# Design review: a nanobody against a DUF1127 protein

The target was a DUF1127 domain-containing protein from Rhodobacterales.

Target sequence: MAYANITEHLGHGLTARIRTALDAYKAARTQRAEYRRTVDELSNLSDRELTDLGLGRYDIPEVARRHVYGH

Starting nanobody, numbered sequentially along the chain: QVQLVESGGGLVQAGDSLTLSCAASGRTDSIKVMGWFRQHPGKEREFVASILWSIGLSYYADSVKGRFTISRDDVKNMVYLQMNSLKPEDTAVYYCAADLGYRRVIRPSEAAYWGQGTQVTVSS

Predicted starting complex, target first:
């Protein structure tokens, strides 16, 4: 009885940890996809268009990272 | 060919928040940047904020940075300006504008389309 209760409690905690890990994985996938899309969109702009945005072509990775990840 | 209609203006007190909306309609597929300007009494229009339509990258005037947030809903063709911690000096007519080119700070002469404006009045 006590052993079964301990096992059930550990199973419940493991299920919650798995759910948390899945949520984090989905969030990370979404951010990676958004980052790639941002880089692709900016990379397709001409040098003149980038200059009009105040960007150099070599700034794109940093700007996209800051936009998507906040840092 | 593109119509911009602002809404959400009004009279509020200092410290209050207000959200402005701009609905874009017509042939909107060529719009690259949307933005907000404001015009104080007796002054020229000044840039407030802009957003790149495709990716949501935004830019702000220094005077509103940290207090105002621009956002968009590209499904509904809506642009929003969330204005927090409003001050009497934010009193102005607010205009929605659209640019067909990629410009970080839209100049009034470069905007292709303008809305009619919505009055925001912040009393002390």

All structures and outcomes were computed rather than measured, so each verdict on binding rests on an interface prediction.

## 1. p.Tyr102Trp

The binder swap p.Tyr102Trp, in CDR3, was predicted to strengthen binding and replaced the starting design as the reference. Tyrosine had rested against target Leu45, Glu49 and Leu53. The larger tryptophan kept Leu45 and Glu49 but left Leu53, whose backbone gained a hydrogen bond from binder Tyr59. Either the broader ring or that bond may have supplied the benefit.

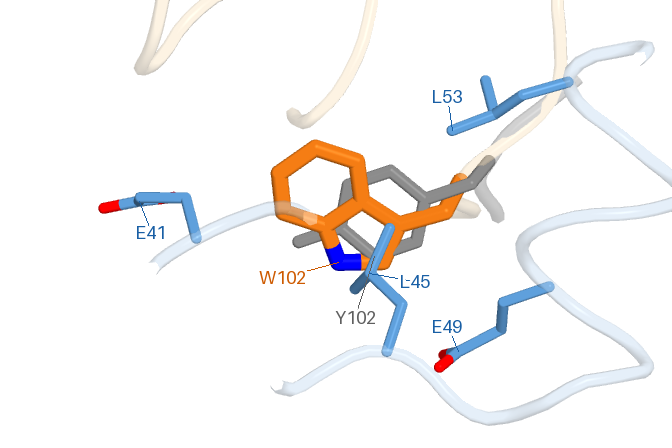
The p.Tyr102Trp swap, with the old side chain gray, the new one orange, and target Glu41, Leu45, Glu49 and Leu53 blue. Throughout, dashed lines are the polar contacts of just the one model drawn; the text goes by what most predictions agree on, which may be fewer bonds.

## 2. Positions 56, 102, 104 and 106

Together, p.Gly56Pro, p.Trp102Arg, p.Arg104Tyr and p.Ile106Leu were expected to hurt badly, and no reliable complex emerged. In the reference, binder Trp102 met target Leu45 and Glu49, while Arg104 touched target Leu53 and bonded backbone to backbone with Asp52. Binder Gly56 only grazed target His67, and Ile106 had no lasting contact. Proline might have strained CDR2, but its effect could not be separated from the others.

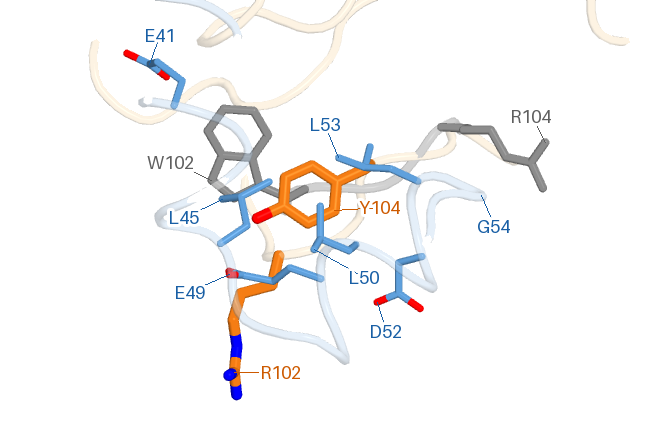
Swaps p.Trp102Arg and p.Arg104Tyr, overlaid on the reference pose near target Leu45, Glu49, Asp52 and Leu53.

## 3. Positions 52, 56, 57 and 103

The variant carrying p.Leu52Ile, p.Gly56Thr, p.Leu57Ser and p.Arg103Trp greatly underperformed in silico and could not be placed with confidence. Binder Leu52 had contacted target Leu53, Leu57 had covered target Val63 and His67, and Arg103 had lain against target Asp52. Serine plausibly offered too little nonpolar surface, while tryptophan removed a positive charge beside an acid.

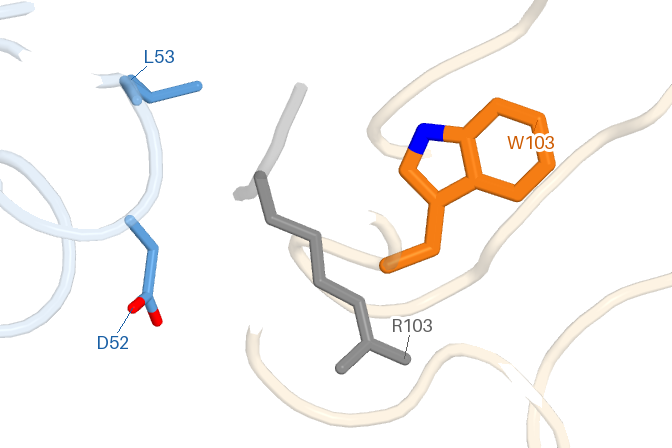
Swap p.Arg103Trp, overlaid on the reference pose beside target Asp52 and Leu53.

## 4. Positions 55, 56, 57 and 103

Combining p.Ile55Thr, p.Gly56Asp, p.Leu57Thr and p.Arg103Val was predicted to weaken binding sharply. Binder Ile55 had nestled against target Thr38, Glu41 and Leu42, with a backbone hydrogen bond to His67. Threonines there and at 57, flanking a new aspartate, made a hydrophobic stretch of CDR2 much more polar. That probably suited the target's helices poorly, although no dependable model showed the new contacts.

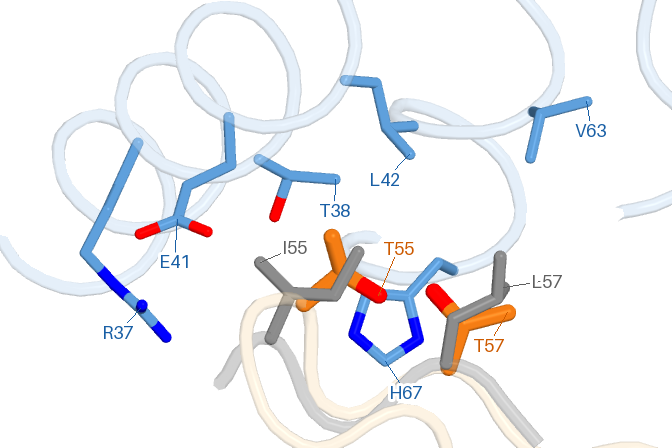
Swaps p.Ile55Thr and p.Leu57Thr, overlaid on the reference pose near target Thr38, Leu42, Val63 and His67.

## 5. Positions 52, 101, 102 and 105

With p.Leu52Tyr, p.Gly101Leu, p.Trp102Arg and p.Val105Arg, the design was expected to be a stronger binder and became the reference. In CDR2, Tyr52 kept leucine's contact with target Leu53 and also reached Glu41, touching it and forming a hydrogen bond. In CDR3, Arg102 lay along target Leu45 and Leu53 and made a salt bridge with Glu49, which tryptophan had merely touched. Binder Tyr59 also settled against target Leu53, while positions 101 and 105 still had no stable contact.

Tyrosine and arginine both pair a packing surface with a polar tip, a likely match for leucines bordered by acids. No swap was tested alone, however, and Arg102 had also been part of the rejected set in trial 2.

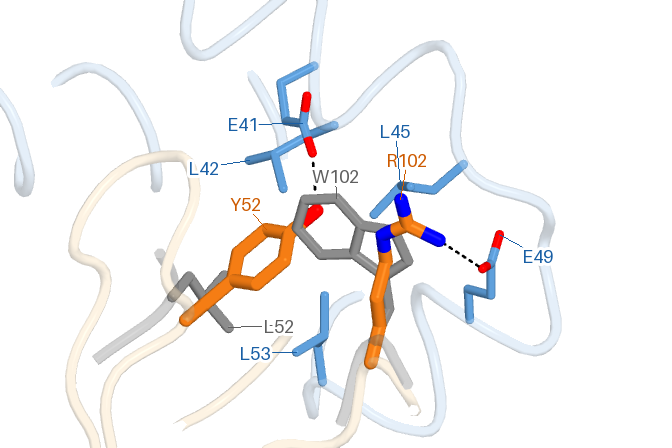
Swaps p.Trp102Arg and p.Leu52Tyr with target Glu41, Leu42, Leu45, Glu49 and Leu53.

## 6. Positions 54, 102, 103 and 104

The swaps p.Ser54Lys, p.Arg102His, p.Arg103Pro and p.Arg104Leu were expected to hurt severely, leaving the binding geometry unresolved. Binder Ser54 had hydrogen-bonded to target Glu41, and the CDR3 arginines had faced the stretch holding target Glu49 and Asp52. Removing their charge probably spoiled the match with this acidic surface, and proline may have distorted the backbone bond next door.

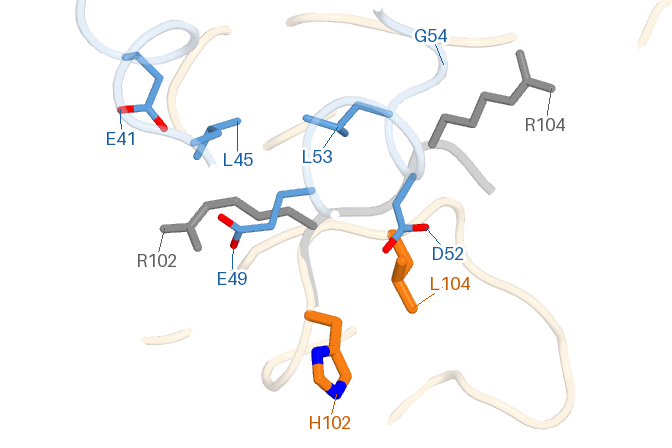
Swaps p.Arg102His and p.Arg104Leu, overlaid on the reference pose near target Leu45, Glu49, Asp52 and Leu53.

## 7. Positions 54, 55, 57 and 104

Introducing p.Ser54Tyr, p.Ile55Leu, p.Leu57Asn and p.Arg104Lys gave a design expected to be a far weaker binder, with no trustworthy placement. The swaps at 55 and 104 were conservative, though both altered contacting residues. Tyrosine may have crowded target Glu41 where serine had fitted, and asparagine put a polar amide where leucine had met target Val63.

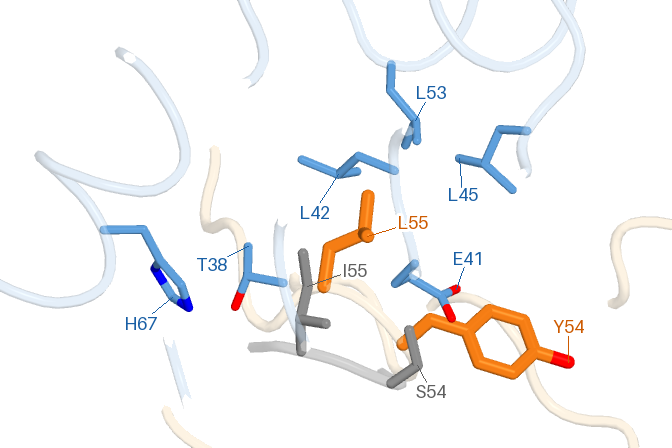
Swaps p.Ile55Leu and p.Ser54Tyr, overlaid on the reference pose near target Thr38, Glu41, Leu42 and His67.

## 8. Positions 52, 56, 104 and 107

A design with p.Tyr52Leu, p.Gly56Pro, p.Arg104Tyr and p.Arg107Glu underperformed in silico by a wide margin, and its contacts could not be established. Leucine lacked the hydroxyl that had linked binder Tyr52 to target Glu41. Binder Arg107 had no persistent partner, but reversing its charge while removing Arg104 may have reduced attraction to the acidic site.

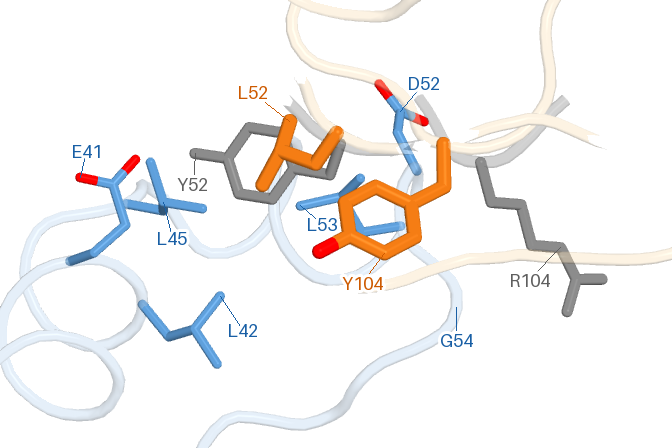
Swaps p.Arg104Tyr and p.Tyr52Leu, overlaid on the reference pose near target Glu41, Asp52 and Leu53.

## 9. Positions 99, 104, 109 and 110

The CDR3 set p.Asp99Leu, p.Arg104Asn, p.Ser109Ala and p.Glu110Asp outperformed the reference in silico and was carried forward. Binder Asn104 preserved arginine's backbone bond with target Asp52 and its contact with Leu53, and added a hydrogen bond to the Leu53 backbone. Binder Arg103 went from touching target Asp52 to forming a salt bridge with it, and Tyr52 extended onto target Leu42 and Leu45. Binder Tyr59 lost its hold on target Leu53.

The short amide may have let the loop seat more closely. Positions 99, 109 and 110 made no regular target contact before or after, but could have contributed through loop shape or overall charge.

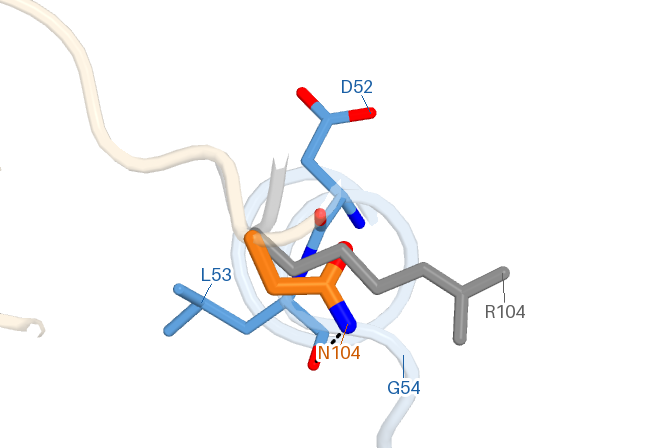
Swap p.Arg104Asn with target Asp52, Leu53 and Gly54.

## 10. Positions 54, 57, 102 and 103

Taken together, p.Ser54Ala, p.Leu57Ile, p.Arg102Lys and p.Arg103Leu were predicted to weaken binding greatly, and yielded no convincing complex. Alanine lacked the serine hydroxyl for bonding to target Glu41, and leucine could not replace the salt bridge to target Asp52. Those losses offered a plausible explanation, though the subtler changes of shape at 57 and 102 may also have mattered.

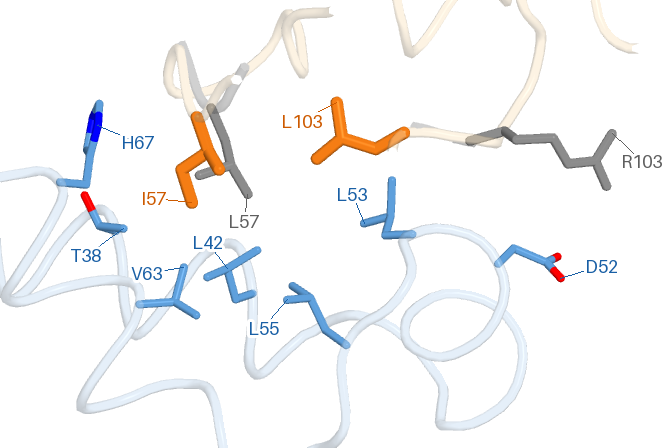
Swaps p.Leu57Ile and p.Arg103Leu with target Asp52, Leu53, Val63 and His67.

## 11. Positions 52, 57, 102 and 103

After p.Tyr52Asn, p.Leu57Ile, p.Arg102Pro and p.Arg103His, the nanobody was expected to be a much weaker binder, and its position was uncertain. Binder Tyr52 had spanned target Glu41, Leu42, Leu45 and Leu53, probably too broad a patch for asparagine. Proline and a mostly neutral histidine also displaced the arginines that had paired with target Glu49 and Asp52.

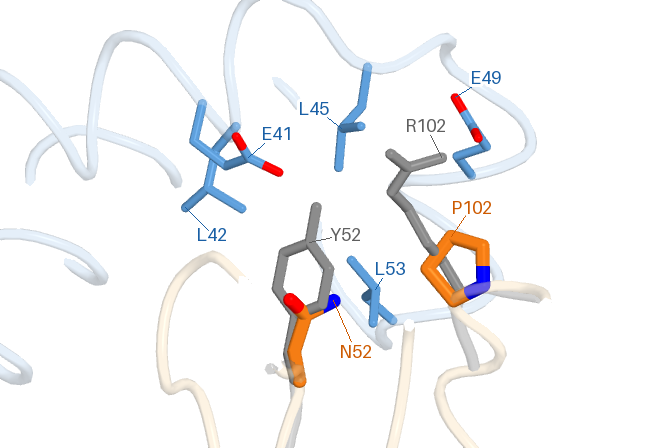
Swaps p.Arg102Pro and p.Tyr52Asn, overlaid on the reference pose near target Glu41, Leu45, Glu49 and Leu53.

## 12. Positions 52, 57, 102 and 104

The combination of p.Tyr52Leu, p.Leu57Ile, p.Arg102His and p.Asn104Tyr was expected to hurt a great deal. It removed the side chains bonding to target Glu41, Glu49 and the Leu53 backbone. With no credible pose to inspect, the loss of these polar anchors remained an inferred cause.

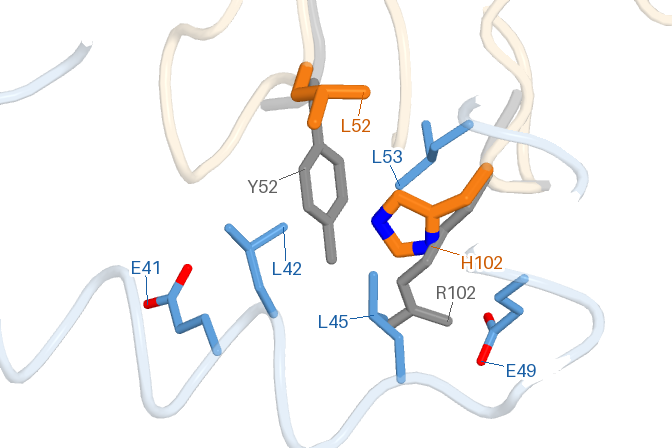
Swaps p.Arg102His and p.Tyr52Leu with target Glu41, Leu42, Leu45, Glu49 and Leu53.

## 13. Positions 52, 102, 104 and 107

Carrying p.Tyr52Leu, p.Arg102His, p.Asn104Tyr and p.Arg107Tyr, the next variant heavily underperformed in silico and had no reliable placement. Unlike trial 12, it kept binder Leu57 and instead changed Arg107, which lacked a stable contact. Suspicion therefore fell on the shared swaps at 52, 102 and 104, without singling one out.

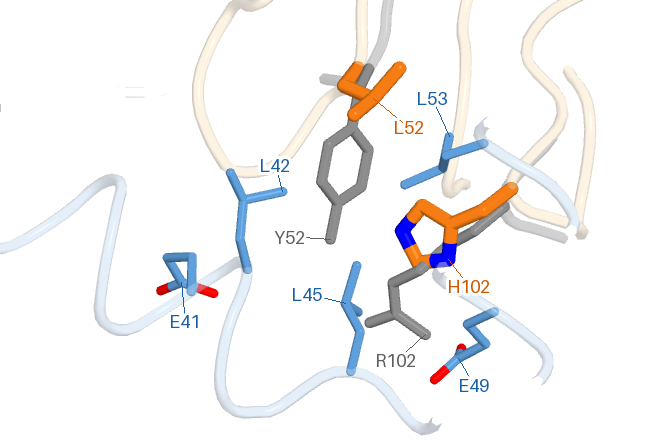
Target Glu41, Leu42, Leu45, Glu49 and Leu53 around swaps p.Arg102His and p.Tyr52Leu.

## 14. Positions 52, 56, 57 and 102

Making p.Tyr52Phe, p.Gly56Tyr, p.Leu57Met and p.Arg102Asn was predicted to weaken binding drastically, and the new interface could not be defined. Phenylalanine kept the ring but not the hydroxyl for target Glu41, while asparagine gave up the salt bridge to target Glu49. A bulky tyrosine in place of glycine may also have disturbed CDR2 near target His67.

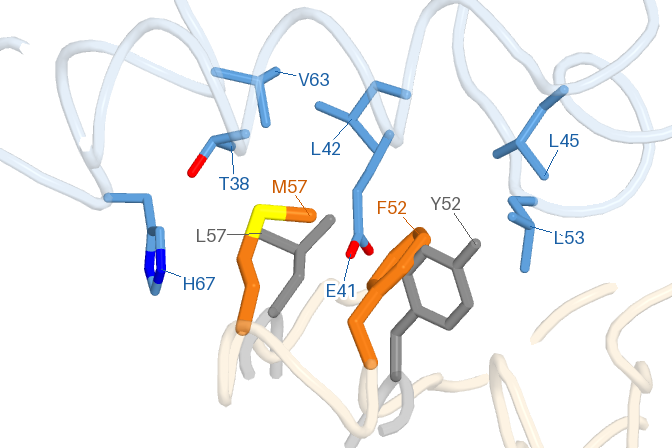
Swaps p.Tyr52Phe and p.Leu57Met with target Glu41, Leu42, Leu53, Val63 and His67.

## 15. Positions 52, 101, 102 and 104

The swaps p.Tyr52Leu, p.Leu101Gly, p.Arg102Tyr and p.Asn104Arg, all returns to starting residues, were expected to produce a far weaker binder. Here the new contacts could be read. Binder Leu52 reached only target Leu53, and Tyr102 rested on target Leu45, Glu49 and Leu53 without a salt bridge. Binder Arg104 kept the backbone bond with target Asp52 but not the hydrogen bond to Leu53, and binder Arg103 lost its salt bridge.

Binder Ser54 gained a backbone hydrogen bond to target Arg37, but binder Arg72 came near that same positive residue. The pattern suggested that broad coverage of the leucines and pairing with the acids underlay the reference's advantage.

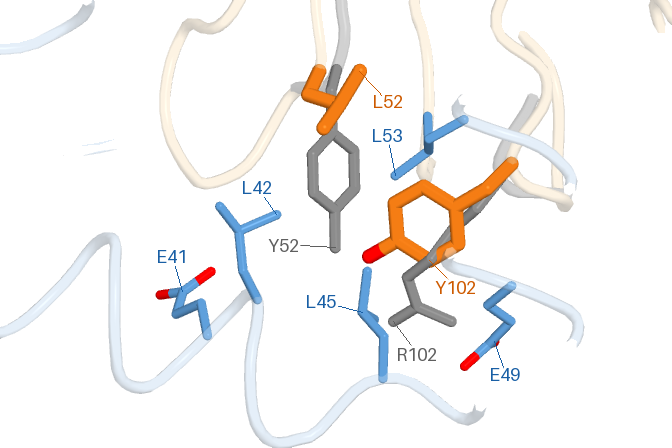
Swaps p.Arg102Tyr and p.Tyr52Leu with target Glu41, Leu42, Leu45, Glu49 and Leu53.

## 16. Positions 55, 56, 103 and 104

As a group, p.Ile55Ser, p.Gly56His, p.Arg103Ser and p.Asn104Phe were expected to hurt badly, and no firm model of the complex resulted. The serines removed the hydrophobic bulk beside target Thr38 and Leu42 and the charge opposite Asp52. Phenylalanine had no side-chain donor for the target Leu53 backbone, so both loops probably suffered.

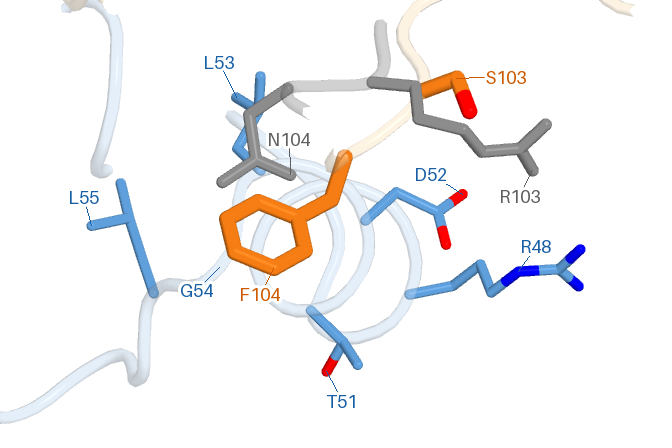
Swaps p.Asn104Phe and p.Arg103Ser, overlaid on the reference pose near target Thr51, Asp52, Leu53 and Gly54.

## 17. Positions 52, 57, 102 and 104

With p.Tyr52Asn, p.Leu57Gly, p.Arg102Thr and p.Asn104Thr, the design underperformed severely in silico and its pose was unresolved. Smaller residues replaced those covering target Leu42, Leu45, Leu53 and Val63, and the charge facing Glu49 disappeared. Too little buried nonpolar surface was one likely cause.

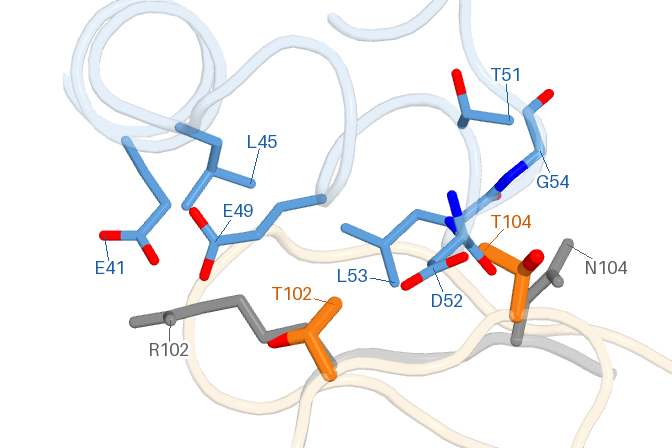
Swaps p.Arg102Thr and p.Asn104Thr, overlaid on the reference pose near target Leu45, Glu49, Asp52 and Leu53.

## 18. Positions 54, 57, 102 and 104

The set p.Ser54Arg, p.Leu57Phe, p.Arg102Lys and p.Asn104Phe was predicted to weaken binding by a large margin, with no dependable arrangement on the target. Arginine could in principle have paired with target Glu41, and lysine kept the charge for Glu49. Charge alone therefore seemed insufficient, perhaps because the larger residues at 54, 57 and 104 did not fit.

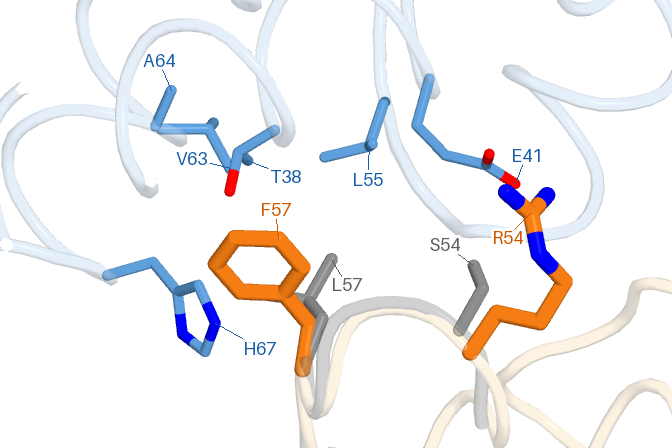
Swaps p.Leu57Phe and p.Ser54Arg, overlaid on the reference pose near target Thr38, Glu41, Val63 and His67.

## What the predictions favored

The best design came from trial 9 and was expected to be a far stronger binder than the start, although its modelled interface was only moderately confident. It carried p.Leu52Tyr, p.Asp99Leu, p.Gly101Leu, p.Tyr102Arg, p.Arg104Asn, p.Val105Arg, p.Ser109Ala and p.Glu110Asp.

Final sequence: QVQLVESGGGLVQAGDSLTLSCAASGRTDSIKVMGWFRQHPGKEREFVASIYWSIGLSYYADSVKGRFTISRDDVKNMVYLQMNSLKPEDTAVYYCAALLLRRNRIRPADAAYWGQGTQVTVSS

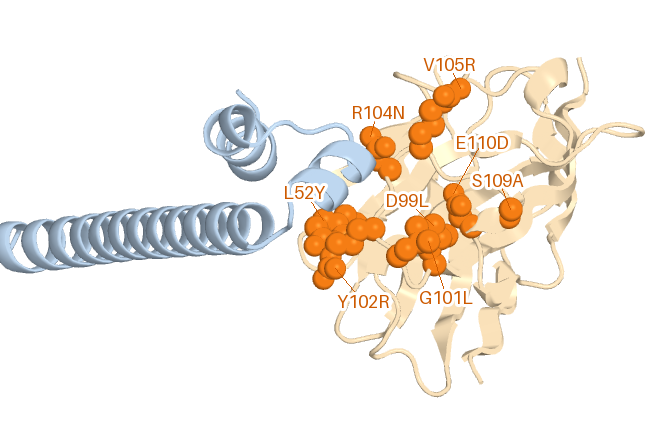
The final complex, with the target pale blue, the binder pale orange and side chains that differ from the start as orange spheres.

The predictions favored a binder that covered the target's nonpolar patch while pairing with the acids around it. In CDR2, that meant an aromatic ring with a hydroxyl at 52, lying across target Leu42, Leu45 and Leu53 and bonding to Glu41. Beside it were a small hydrogen-bonding Ser54, a flexible Gly56, and aliphatic Ile55 and Leu57 for target Thr38, Leu42, Val63 and His67. In CDR3, it meant arginines at 102 and 103 for target Glu49 and Asp52, and a compact Asn104 engaging the target backbone at Asp52 and Leu53.

Nearly all swaps came in groups, so these preferences were inferences rather than isolated effects. The predictions disfavored combinations that made binder positions 55 or 57 polar, enlarged 54 or 56, put an aromatic ring at 104, introduced proline into the contact loops, or left the target's acids without partners.